Substitutions in a minibinder against a 2Fe-2S ferredoxin

The target was a 2Fe-2S ferredoxin from a Bacillota bacterium.

Target sequence: MKSLDDLKKIKERAQAMTELREGTEETRMVVGMGTCGIAAGARDTLAAVMDEVNTRNLRHIAVTQTGCIGLCEYEPIMSVTRHGEPKVTYGRVTPEKARQIIASHVVNGQVVGDLVISSK

Starting binder: SHRERAILDRFFLGLFFFLRIFEDALRLLRRGRGSREALTDFLIEDMEDEMRKYDRVRPIIERSELADHERDMLRRFREHRRDYEWLRRNR

Here is the predicted structure of the unmutated complex.
């Protein structure tokens, strides 16, 4: 269980992220937060994304939430769009896989191919 | 508009964290974990901070179509205001 001191630190990190501004983002990350996604753990995935972005002090990252995508069997779904590159959509993104995607794709530009889902 | 959508996206990301943090702090208070006075002060300040953020974006929210998860977060925010009001009265 987190302590009050832990919660204060989490609040400070969240405020810093949401106050960073100006349309300077180089990379956009979107986590699906529809009912199926939430049931599959999307809230924990989003929290892990933000924790990893903060821990790595990554700048120029926009992280957002989206509604139901209609691909429930692939939830949690997360997409990554680096500036000037096509959007890549990942499925079954656990917190651990989200951190892997950040390290490989967001930081180093290497798509995590085995996690990519096809969309039609 | 694109600018208004970006403002809302930022607000709802903040609201996502507010809900997690506020609910965790409430659990600590209800379970008697930690200083009761410190947790009460934190909960009051945390809600007041979020209410100020909400007030700044409310006109945009009122004229925008919101996704279901955004509406759900706003509903949970409004429900937690009851806890905040009780804490203020019983401080």
């Amino acid at each position: 269980m987190k302590s009050l001191d832990d919660l204060k630190k989490i609040k400070e990190r969240a405020q810093a992220m949401t106050e960073l501004r100006e349309g300077t983002e180089e990379t956009r990350m979107v986590v699906g937060m529809g009912t199926c996604g939430i049931a599959a753990g999307a809230r924990d995935t989003l929290a892990a994304v933000m924790d990893e972005v903060n821990t790595r002090n990554l700048r120029h990252i926009a992280v957002t939430q989206t509604g139901c995508i209609g691909l429930c069997e692939y939830e949690p779904i997360m997409s990554v769009t680096r500036h000037g590159e096509p959007k890549v959509t990942y499925g079954r993104v656990t917190p651990e896989k989200a951190r892997q995607i950040i390290a490989s794709h967001v930081v180093n530009g290497q798509v995590v191919g085995d996690l990519v889902i096809s969309s039609k | 508009s694109h600018r208004e959508r970006a403002i809302l996206d930022r607000f709802f990301l903040g609201l996502f964290f507010f809900l997690r943090i506020f609910e965790d702090a409430l659990r600590l208070l209800r379970r008697g974990r930690g200083s009761r006075e410190a947790l009460t002060d934190f909960l009051i300040e945390d809600m007041e901070d979020e209410m100020r953020k909400y007030d700044r974006v409310r006109p945009i929210i009122e004229r925008s179509e919101l996704a279901d998860h955004e509406r759900d977060m706003l509903r949970r925010f409004r429900e937690h205001r009851r806890d905040y009001e009780w804490l203020r009265r019983n401080r």

Each effect came from comparing predicted interfaces, so structures and outcomes alike were computed, not measured.

Bearing the Ile21Thr substitution, the first candidate was predicted to bind more strongly than the starting design. In the binder's first helix, Ile21 had rested against target Ile10 and Lys11. Threonine kept Ile10 and exchanged Lys11 for Leu7, while binder Phe17 gained contact with target Ala47. A smaller branched side chain may have fitted this target helix more comfortably. This candidate became the running best.

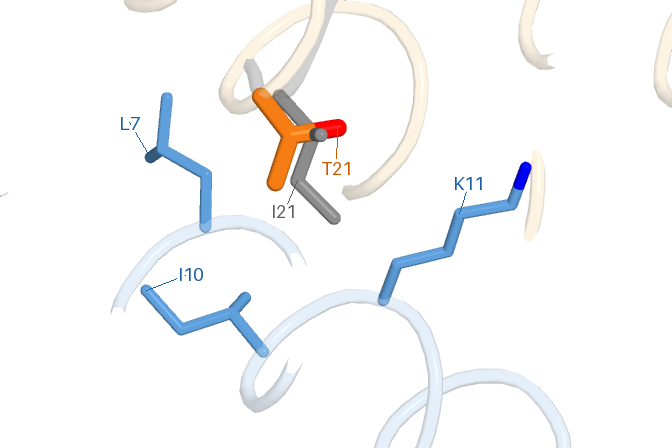
Ile21Thr beside target Leu7, Ile10 and Lys11, with the old side chain in gray, the new one in orange and target residues in blue. Throughout, dashed lines are the polar contacts of just the one model drawn; the text counts only contacts that most of the models share.

Following Asp46Ser, in the second helix, the binder was predicted to bind far more weakly than the running best. Aspartate had lain against target Lys11 and formed a salt bridge with it. Serine found no lasting partner, and the binder adopted a different pose, suggesting that the charge pair had helped to position this design.

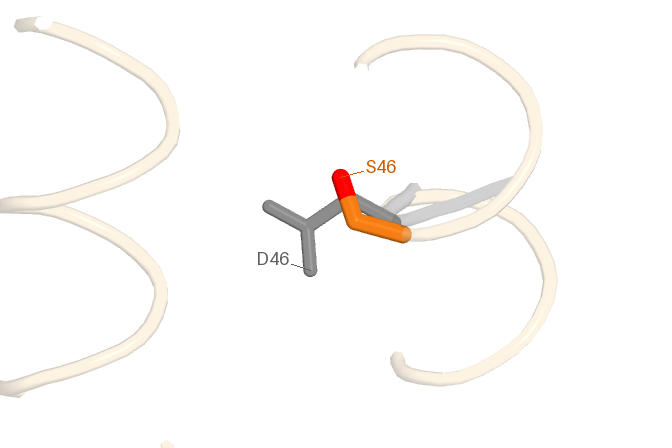
Asp46Ser, with the earlier binder laid onto the new pose and no target residue near enough to draw.

Once Asp9Ser was made in the first helix, the modelled interaction was undermined. Aspartate had packed against Thr64 in a target strand, which serine only grazed. The shorter side chain probably lacked the reach to maintain that contact.

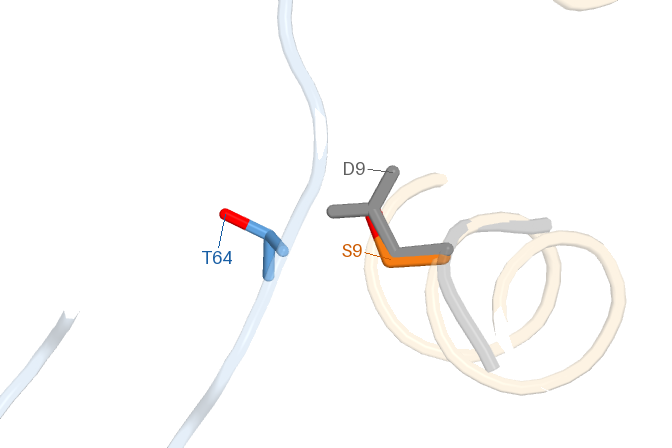
Asp9Ser beside target Thr64.

For Ala25Gly, the computed binding was essentially unaltered. Both residues only brushed target Leu7 from the first helix, so the lost methyl group apparently contributed little. Elsewhere, binder Asp24 gained a salt bridge with target Lys2 and binder Phe42 met target Leu7, without net benefit. The substitution was not kept.

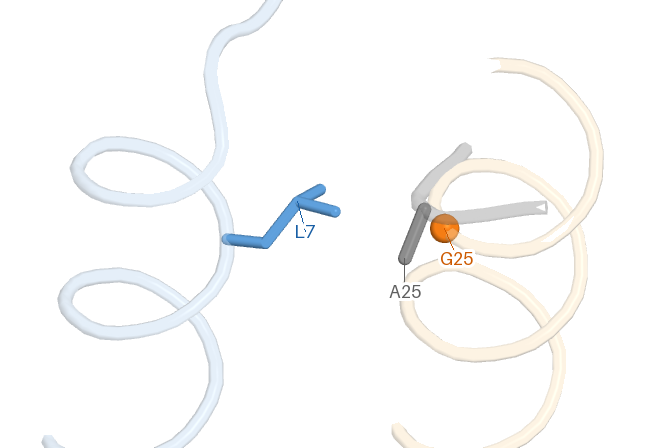
Ala25Gly beside target Leu7.

When Thr21Asp was introduced, predicted binding weakened greatly. Threonine had sat against target Leu7 and Ile10, but the new candidate could not be placed on the target with confidence. A likely reason was the cost of stripping water from a carboxylate to set it against hydrocarbon side chains.

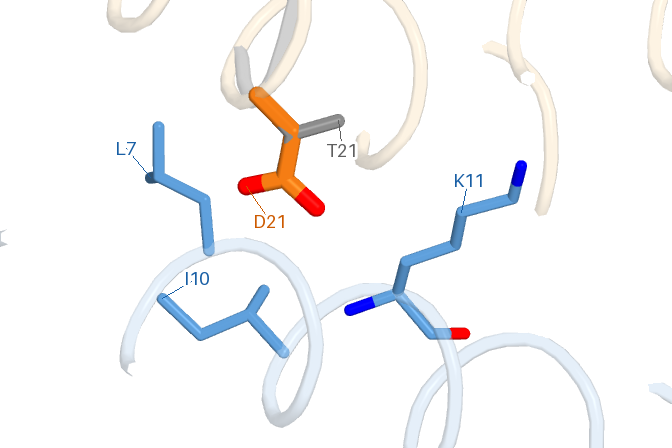
Thr21Asp laid onto the earlier design's pose, with target Leu7, Ile10 and Lys11.

Bearing His69Tyr in its third helix, the binder was expected to bind with about the same strength. Histidine had contacted target Met33, Gln65 and Thr66. Tyrosine retained these, reached Gly67 and formed a hydrogen bond to the backbone of Gln65. The site seemed to accept a larger ring without rewarding it, and the running best kept histidine.

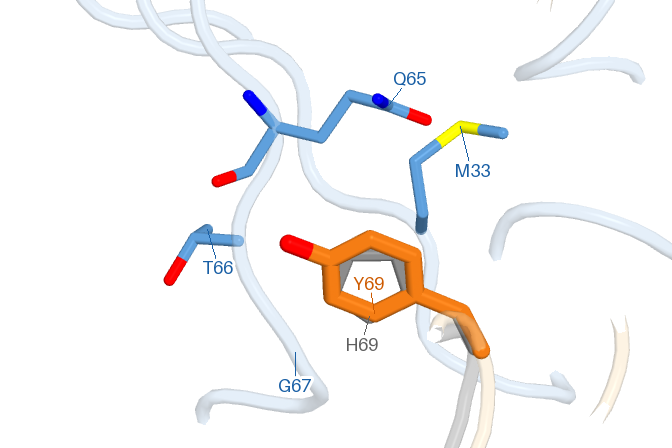
His69Tyr with target Met33, Gln65, Thr66 and Gly67.

Following Phe17Tyr, in the first helix, the binder was predicted to bind more weakly. Phenylalanine had nestled among target Ala14, Ala47 and Met50, whereas tyrosine lost Ala47 and touched Ile10. These neighbours were all nonpolar, so the added hydroxyl may have been poorly accommodated and displaced the ring.

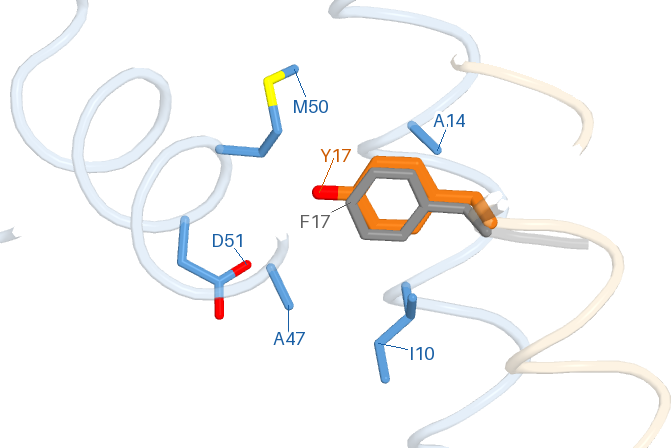
Phe17Tyr among target Ile10, Ala14, Ala47, Met50 and Asp51.

Once Arg31Tyr was made, the modelled interaction remained much as in the running best. Both side chains, late in the first helix, made only glancing contact with target Met1. The position was probably too peripheral for the exchange of a charge for a ring to matter, and arginine stayed.

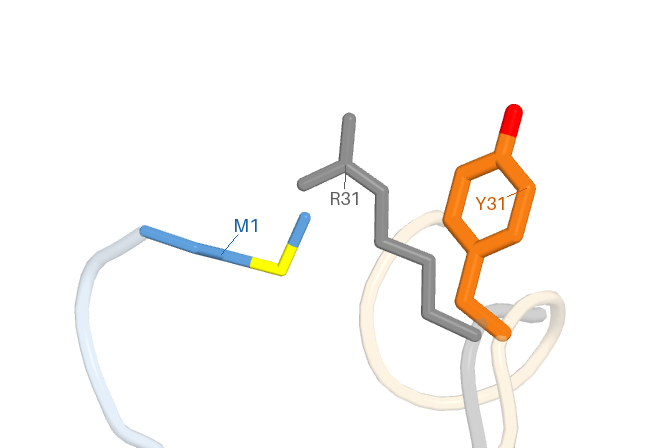
Arg31Tyr near target Met1.

For Phe16Met, Thr21Met, Asp24Trp and Met73His together, the computed binding was far weaker. In the first helix, Phe16 had spanned target Met33, Arg43 and Leu46, of which methionine kept only Leu46. Binder Met21 lay against target Ile10 and Lys11 instead of Leu7 and Ile10, and Trp24 merely skimmed the latter pair, where aspartate had packed against Leu7. Position 73, in the third helix, stayed marginal to target Gln65. Binder Leu28 also lost target Ser3, although binder Phe42 gained target Leu7. Poorer packing along the first helix was a plausible cause, but no single substitution could be blamed.

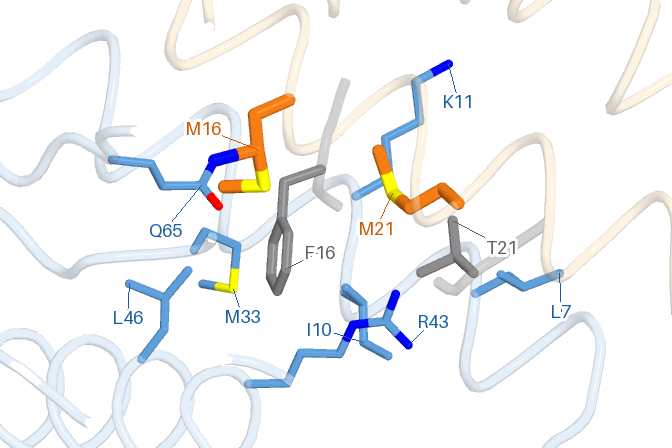
Phe16Met and Thr21Met with target Leu7, Ile10, Lys11, Met33, Arg43, Leu46 and Gln65.

When Asp9Ala, Leu13Tyr, Asp49Phe and Arg76Ile were introduced, predicted binding fell sharply. In the first helix, Ala9 still met target Thr64, but Tyr13 contacted target Ala14, Met17 and Met50 in place of leucine's Thr18, Leu46 and Met50. In the second, Phe49 traded a salt bridge with target Lys11 for packing against Gln15. In the third, Ile76 had no stable contact, where arginine had been near target Arg43.

Other binder residues changed partners too. Phe12 lost its backbone hydrogen bond to target Gln65, and Phe16 left target Met33 and Arg43 for Met50. The interface appeared to have rearranged unfavorably, though the substitutions' separate effects were unknown.

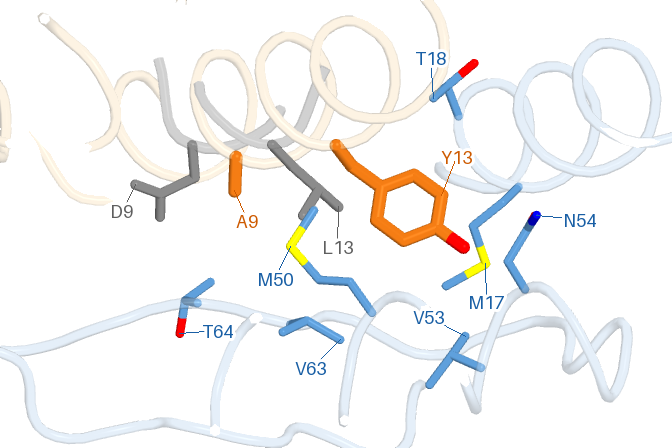
Leu13Tyr and Asp9Ala with target residues including Met17, Thr18, Met50 and Thr64.

Bearing Arg20Met, Leu28Met, Leu39Ile and Glu45Asp, the binder was predicted to bind less strongly. In the first helix, Arg20 had formed a salt bridge with target Asp44 and leaned on Ala47, while methionine turned to Ile10. Binder position 28 shifted from target Met1 and Ser3 to Ser3 and Leu4. In the second helix, Ile39 largely withdrew from target Leu4, position 45 stayed at the fringe of target Lys11, and Phe42 lost its packing on that lysine. The missing salt bridge may have mattered, but its loss was not tested alone.

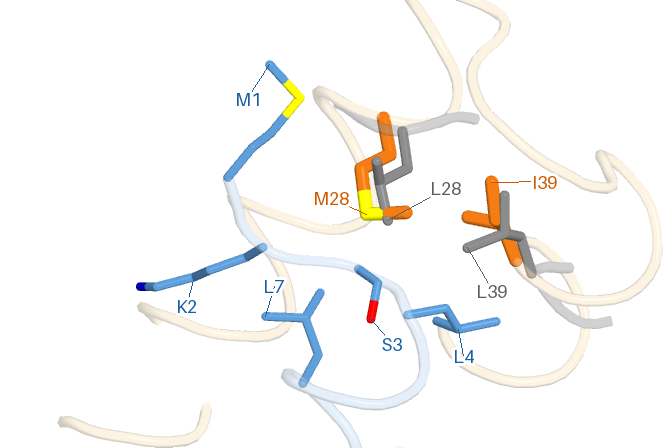
Leu28Met and Leu39Ile with target Met1, Lys2, Ser3, Leu4 and Leu7.

Following Arg10His, in the first helix, the binder was expected to bind more weakly. Histidine preserved arginine's packing against target Thr18 and added a hydrogen bond to its backbone, so the local contacts did not explain the result. Binder Phe17 did lose target Ala47, which suggested an indirect effect.

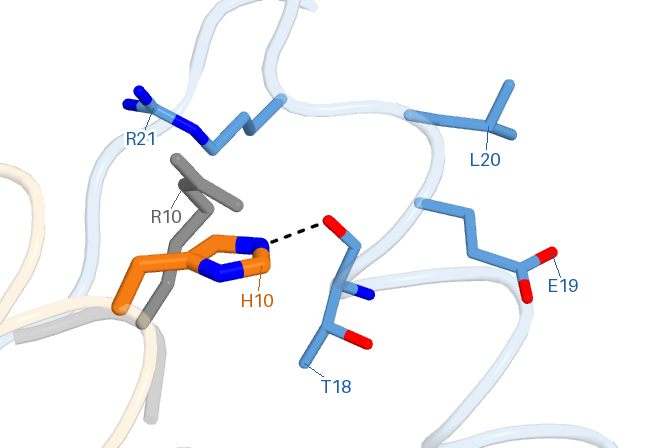
Arg10His with target Thr18, Glu19, Leu20 and Arg21.

Once Ala6Glu, Arg33Glu, Lys53Phe and His69Phe were made, the modelled interaction was strengthened. Binder Phe69 kept histidine's contacts with target Met33, Gln65 and Thr66 and extended to Gly67. In the first helix, Glu6 came near the like-charged target Glu25, where alanine had lacked a partner. Glu33, in a binder loop, mostly gave up arginine's contact with target Met1, and position 53, in the second helix, went from grazing target Gln15 to grazing Thr18.

Elsewhere, binder Asp49 gained packing against target Lys11 and a hydrogen bond to Gln15, while binder Leu13 and Arg20 lost target Thr18 and Ala47, respectively. The ring at 69 could not be given the credit, since it came with other changes and tyrosine had reached the same residues without benefit. All four substitutions were carried into the new running best.

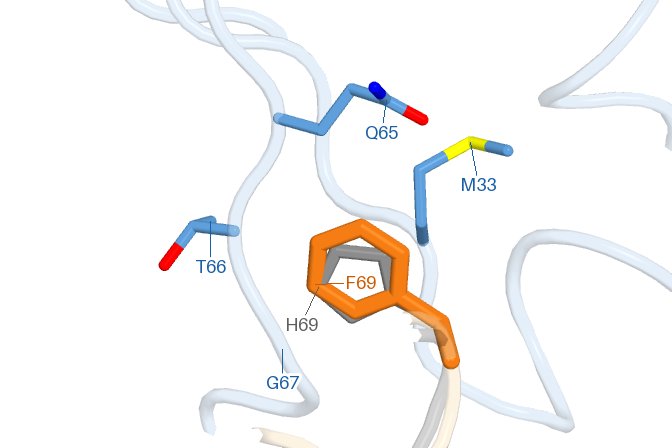
His69Phe with target Met33, Gln65, Thr66 and Gly67.

For Asp46Ser on this new background, the computed binding was tighter. Serine replaced the salt bridge to target Lys11 with a hydrogen bond and close packing. Binder Arg10, Arg20 and Thr21 also regained target Thr18, Ala47 and Leu7, respectively. The same substitution had been very damaging earlier, so its effect depended on the rest of the binder. Perhaps binder Asp49, now also bonded to target Gln15, held the second helix well enough for a small neutral residue to serve at 46. This candidate became the running best.

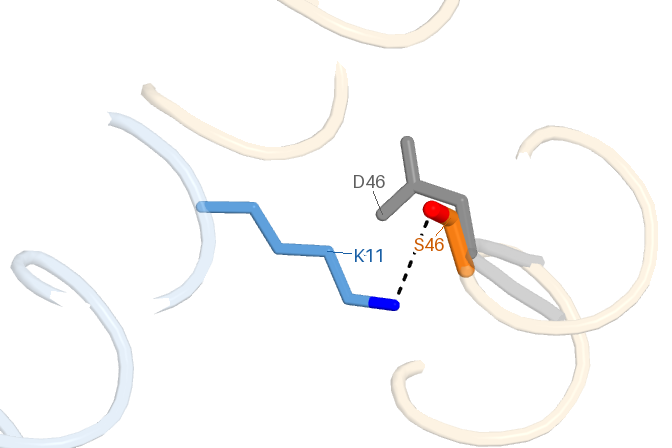
Asp46Ser beside target Lys11.

When Glu6Ala, Leu39Ile, Ser46Asp and Asp83Glu were introduced, predicted binding weakened. In the running best, Glu6 had formed a salt bridge with target Arg28, which alanine could not make. Binder Asp46 touched target Lys11 but formed neither serine's hydrogen bond nor a salt bridge. Binder Ile39 kept target Leu4, and position 83, in the third helix, had no regular partner either way. Binder Phe17, Arg20 and Thr21 lost some packing while Leu13 and Leu28 gained some. The lost polar contacts offered a reasonable explanation, though none was isolated here.

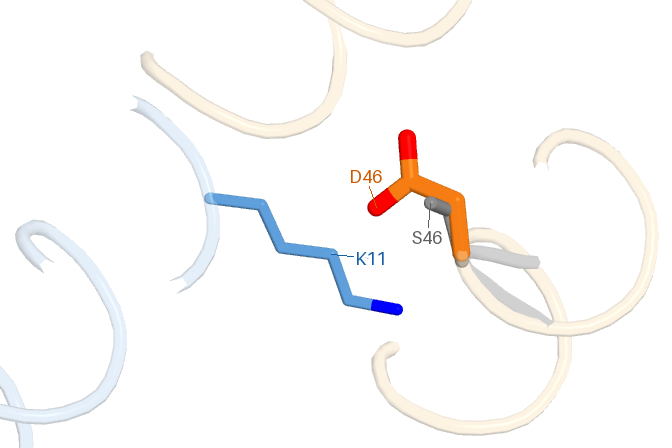
Ser46Asp beside target Lys11.

Bearing Arg76His, the binder was predicted to bind less strongly. Arginine had stood close to target Arg43, and histidine made no persistent contact. Separating like charges would ordinarily help, so this change did not account for the outcome. Binder Phe17 lost target Ile10, possibly reflecting a small shift across the interface.

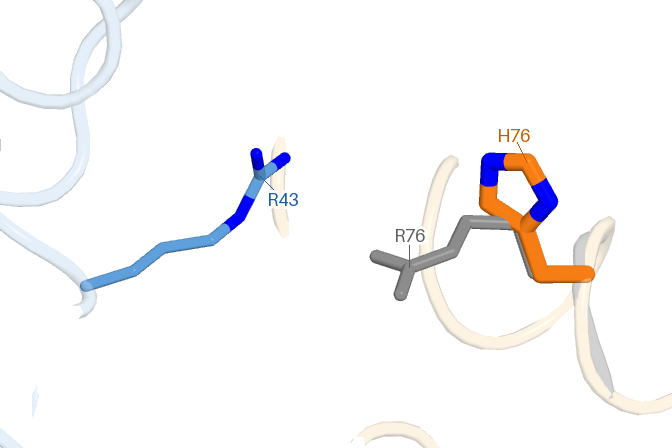
Arg76His near target Arg43.

Following Arg10Thr, Leu13His, Gly14Glu and Ala38Met, the binder was expected to bind far more weakly. Binder Arg10 had lain along target Thr18, Leu20 and Arg21, and binder Leu13 against target Met50 and Val63. Gly14, also in the first helix, had scarcely reached target Thr18, as had Ala38, in the second, target Leu4. No reliable pose emerged for this candidate. A polar histidine at a hydrophobic site may have contributed, but so may any of the other substitutions.

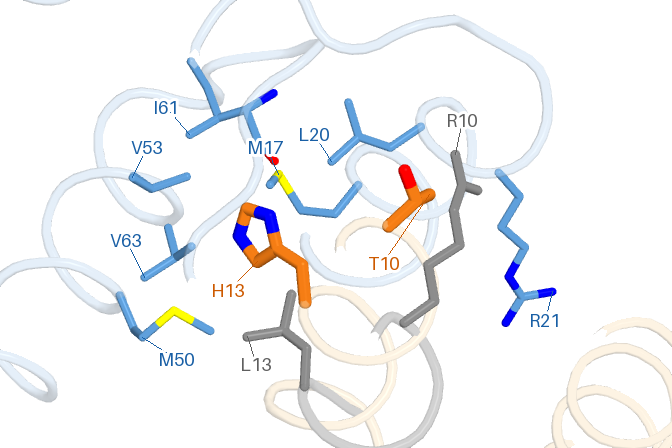
Leu13His and Arg10Thr with target residues including Leu20, Arg21, Met50 and Val63.

The best design overall carried Ala6Glu, Ile21Thr, Arg33Glu, Asp46Ser, Lys53Phe and His69Phe. It was predicted to bind far more strongly than the starting design, through a confidently modelled interface.

Final binder: SHREREILDRFFLGLFFFLRTFEDALRLLRRGEGSREALTDFLIESMEDEMRFYDRVRPIIERSELADFERDMLRRFREHRRDYEWLRRNR

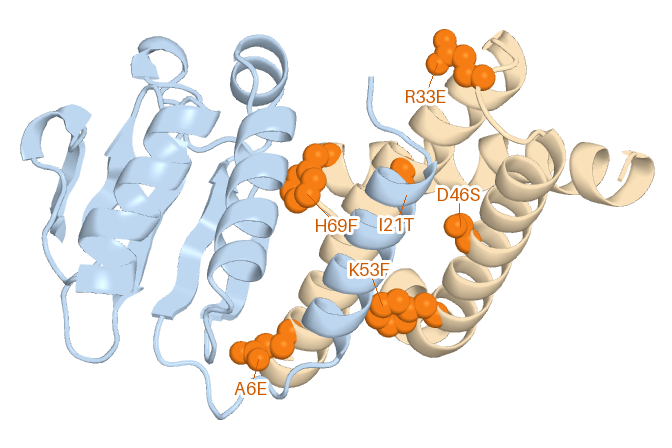
The final complex, with the target in pale blue, the binder in pale orange and side chains that differ from the start as orange spheres.

The predictions favored a first helix with a nonpolar centre: Leu13 against target Met50 and Val63, Phe16 across target Met33, Arg43 and Leu46, and Phe17 among target Ile10, Ala14, Leu46, Ala47 and Met50. Small, uncharged Thr21 suited target Leu7 and Ile10. Binder Leu28, Leu39 and Phe42 covered the target's N-terminal region, and a ring at binder position 69 lay against target Met33 and Gln65 to Gly67.

Around this centre, the favored design paired binder Glu6, Arg20, Asp49 and Asp72 with the opposite charges of target Arg28, Asp44, Lys11 and Arg43, respectively, although none of these pairs was tested alone. Single substitutions supported keeping binder Asp9, Arg10 and Arg76. At binder position 46, facing target Lys11, serine was favored only after the changes at 6, 33, 53 and 69, and aspartate before them. The predictions argued against a negative charge at binder position 21, a hydroxyl on the ring at 17 and, less certainly because the changes came in groups, replacing Leu13 or Phe16.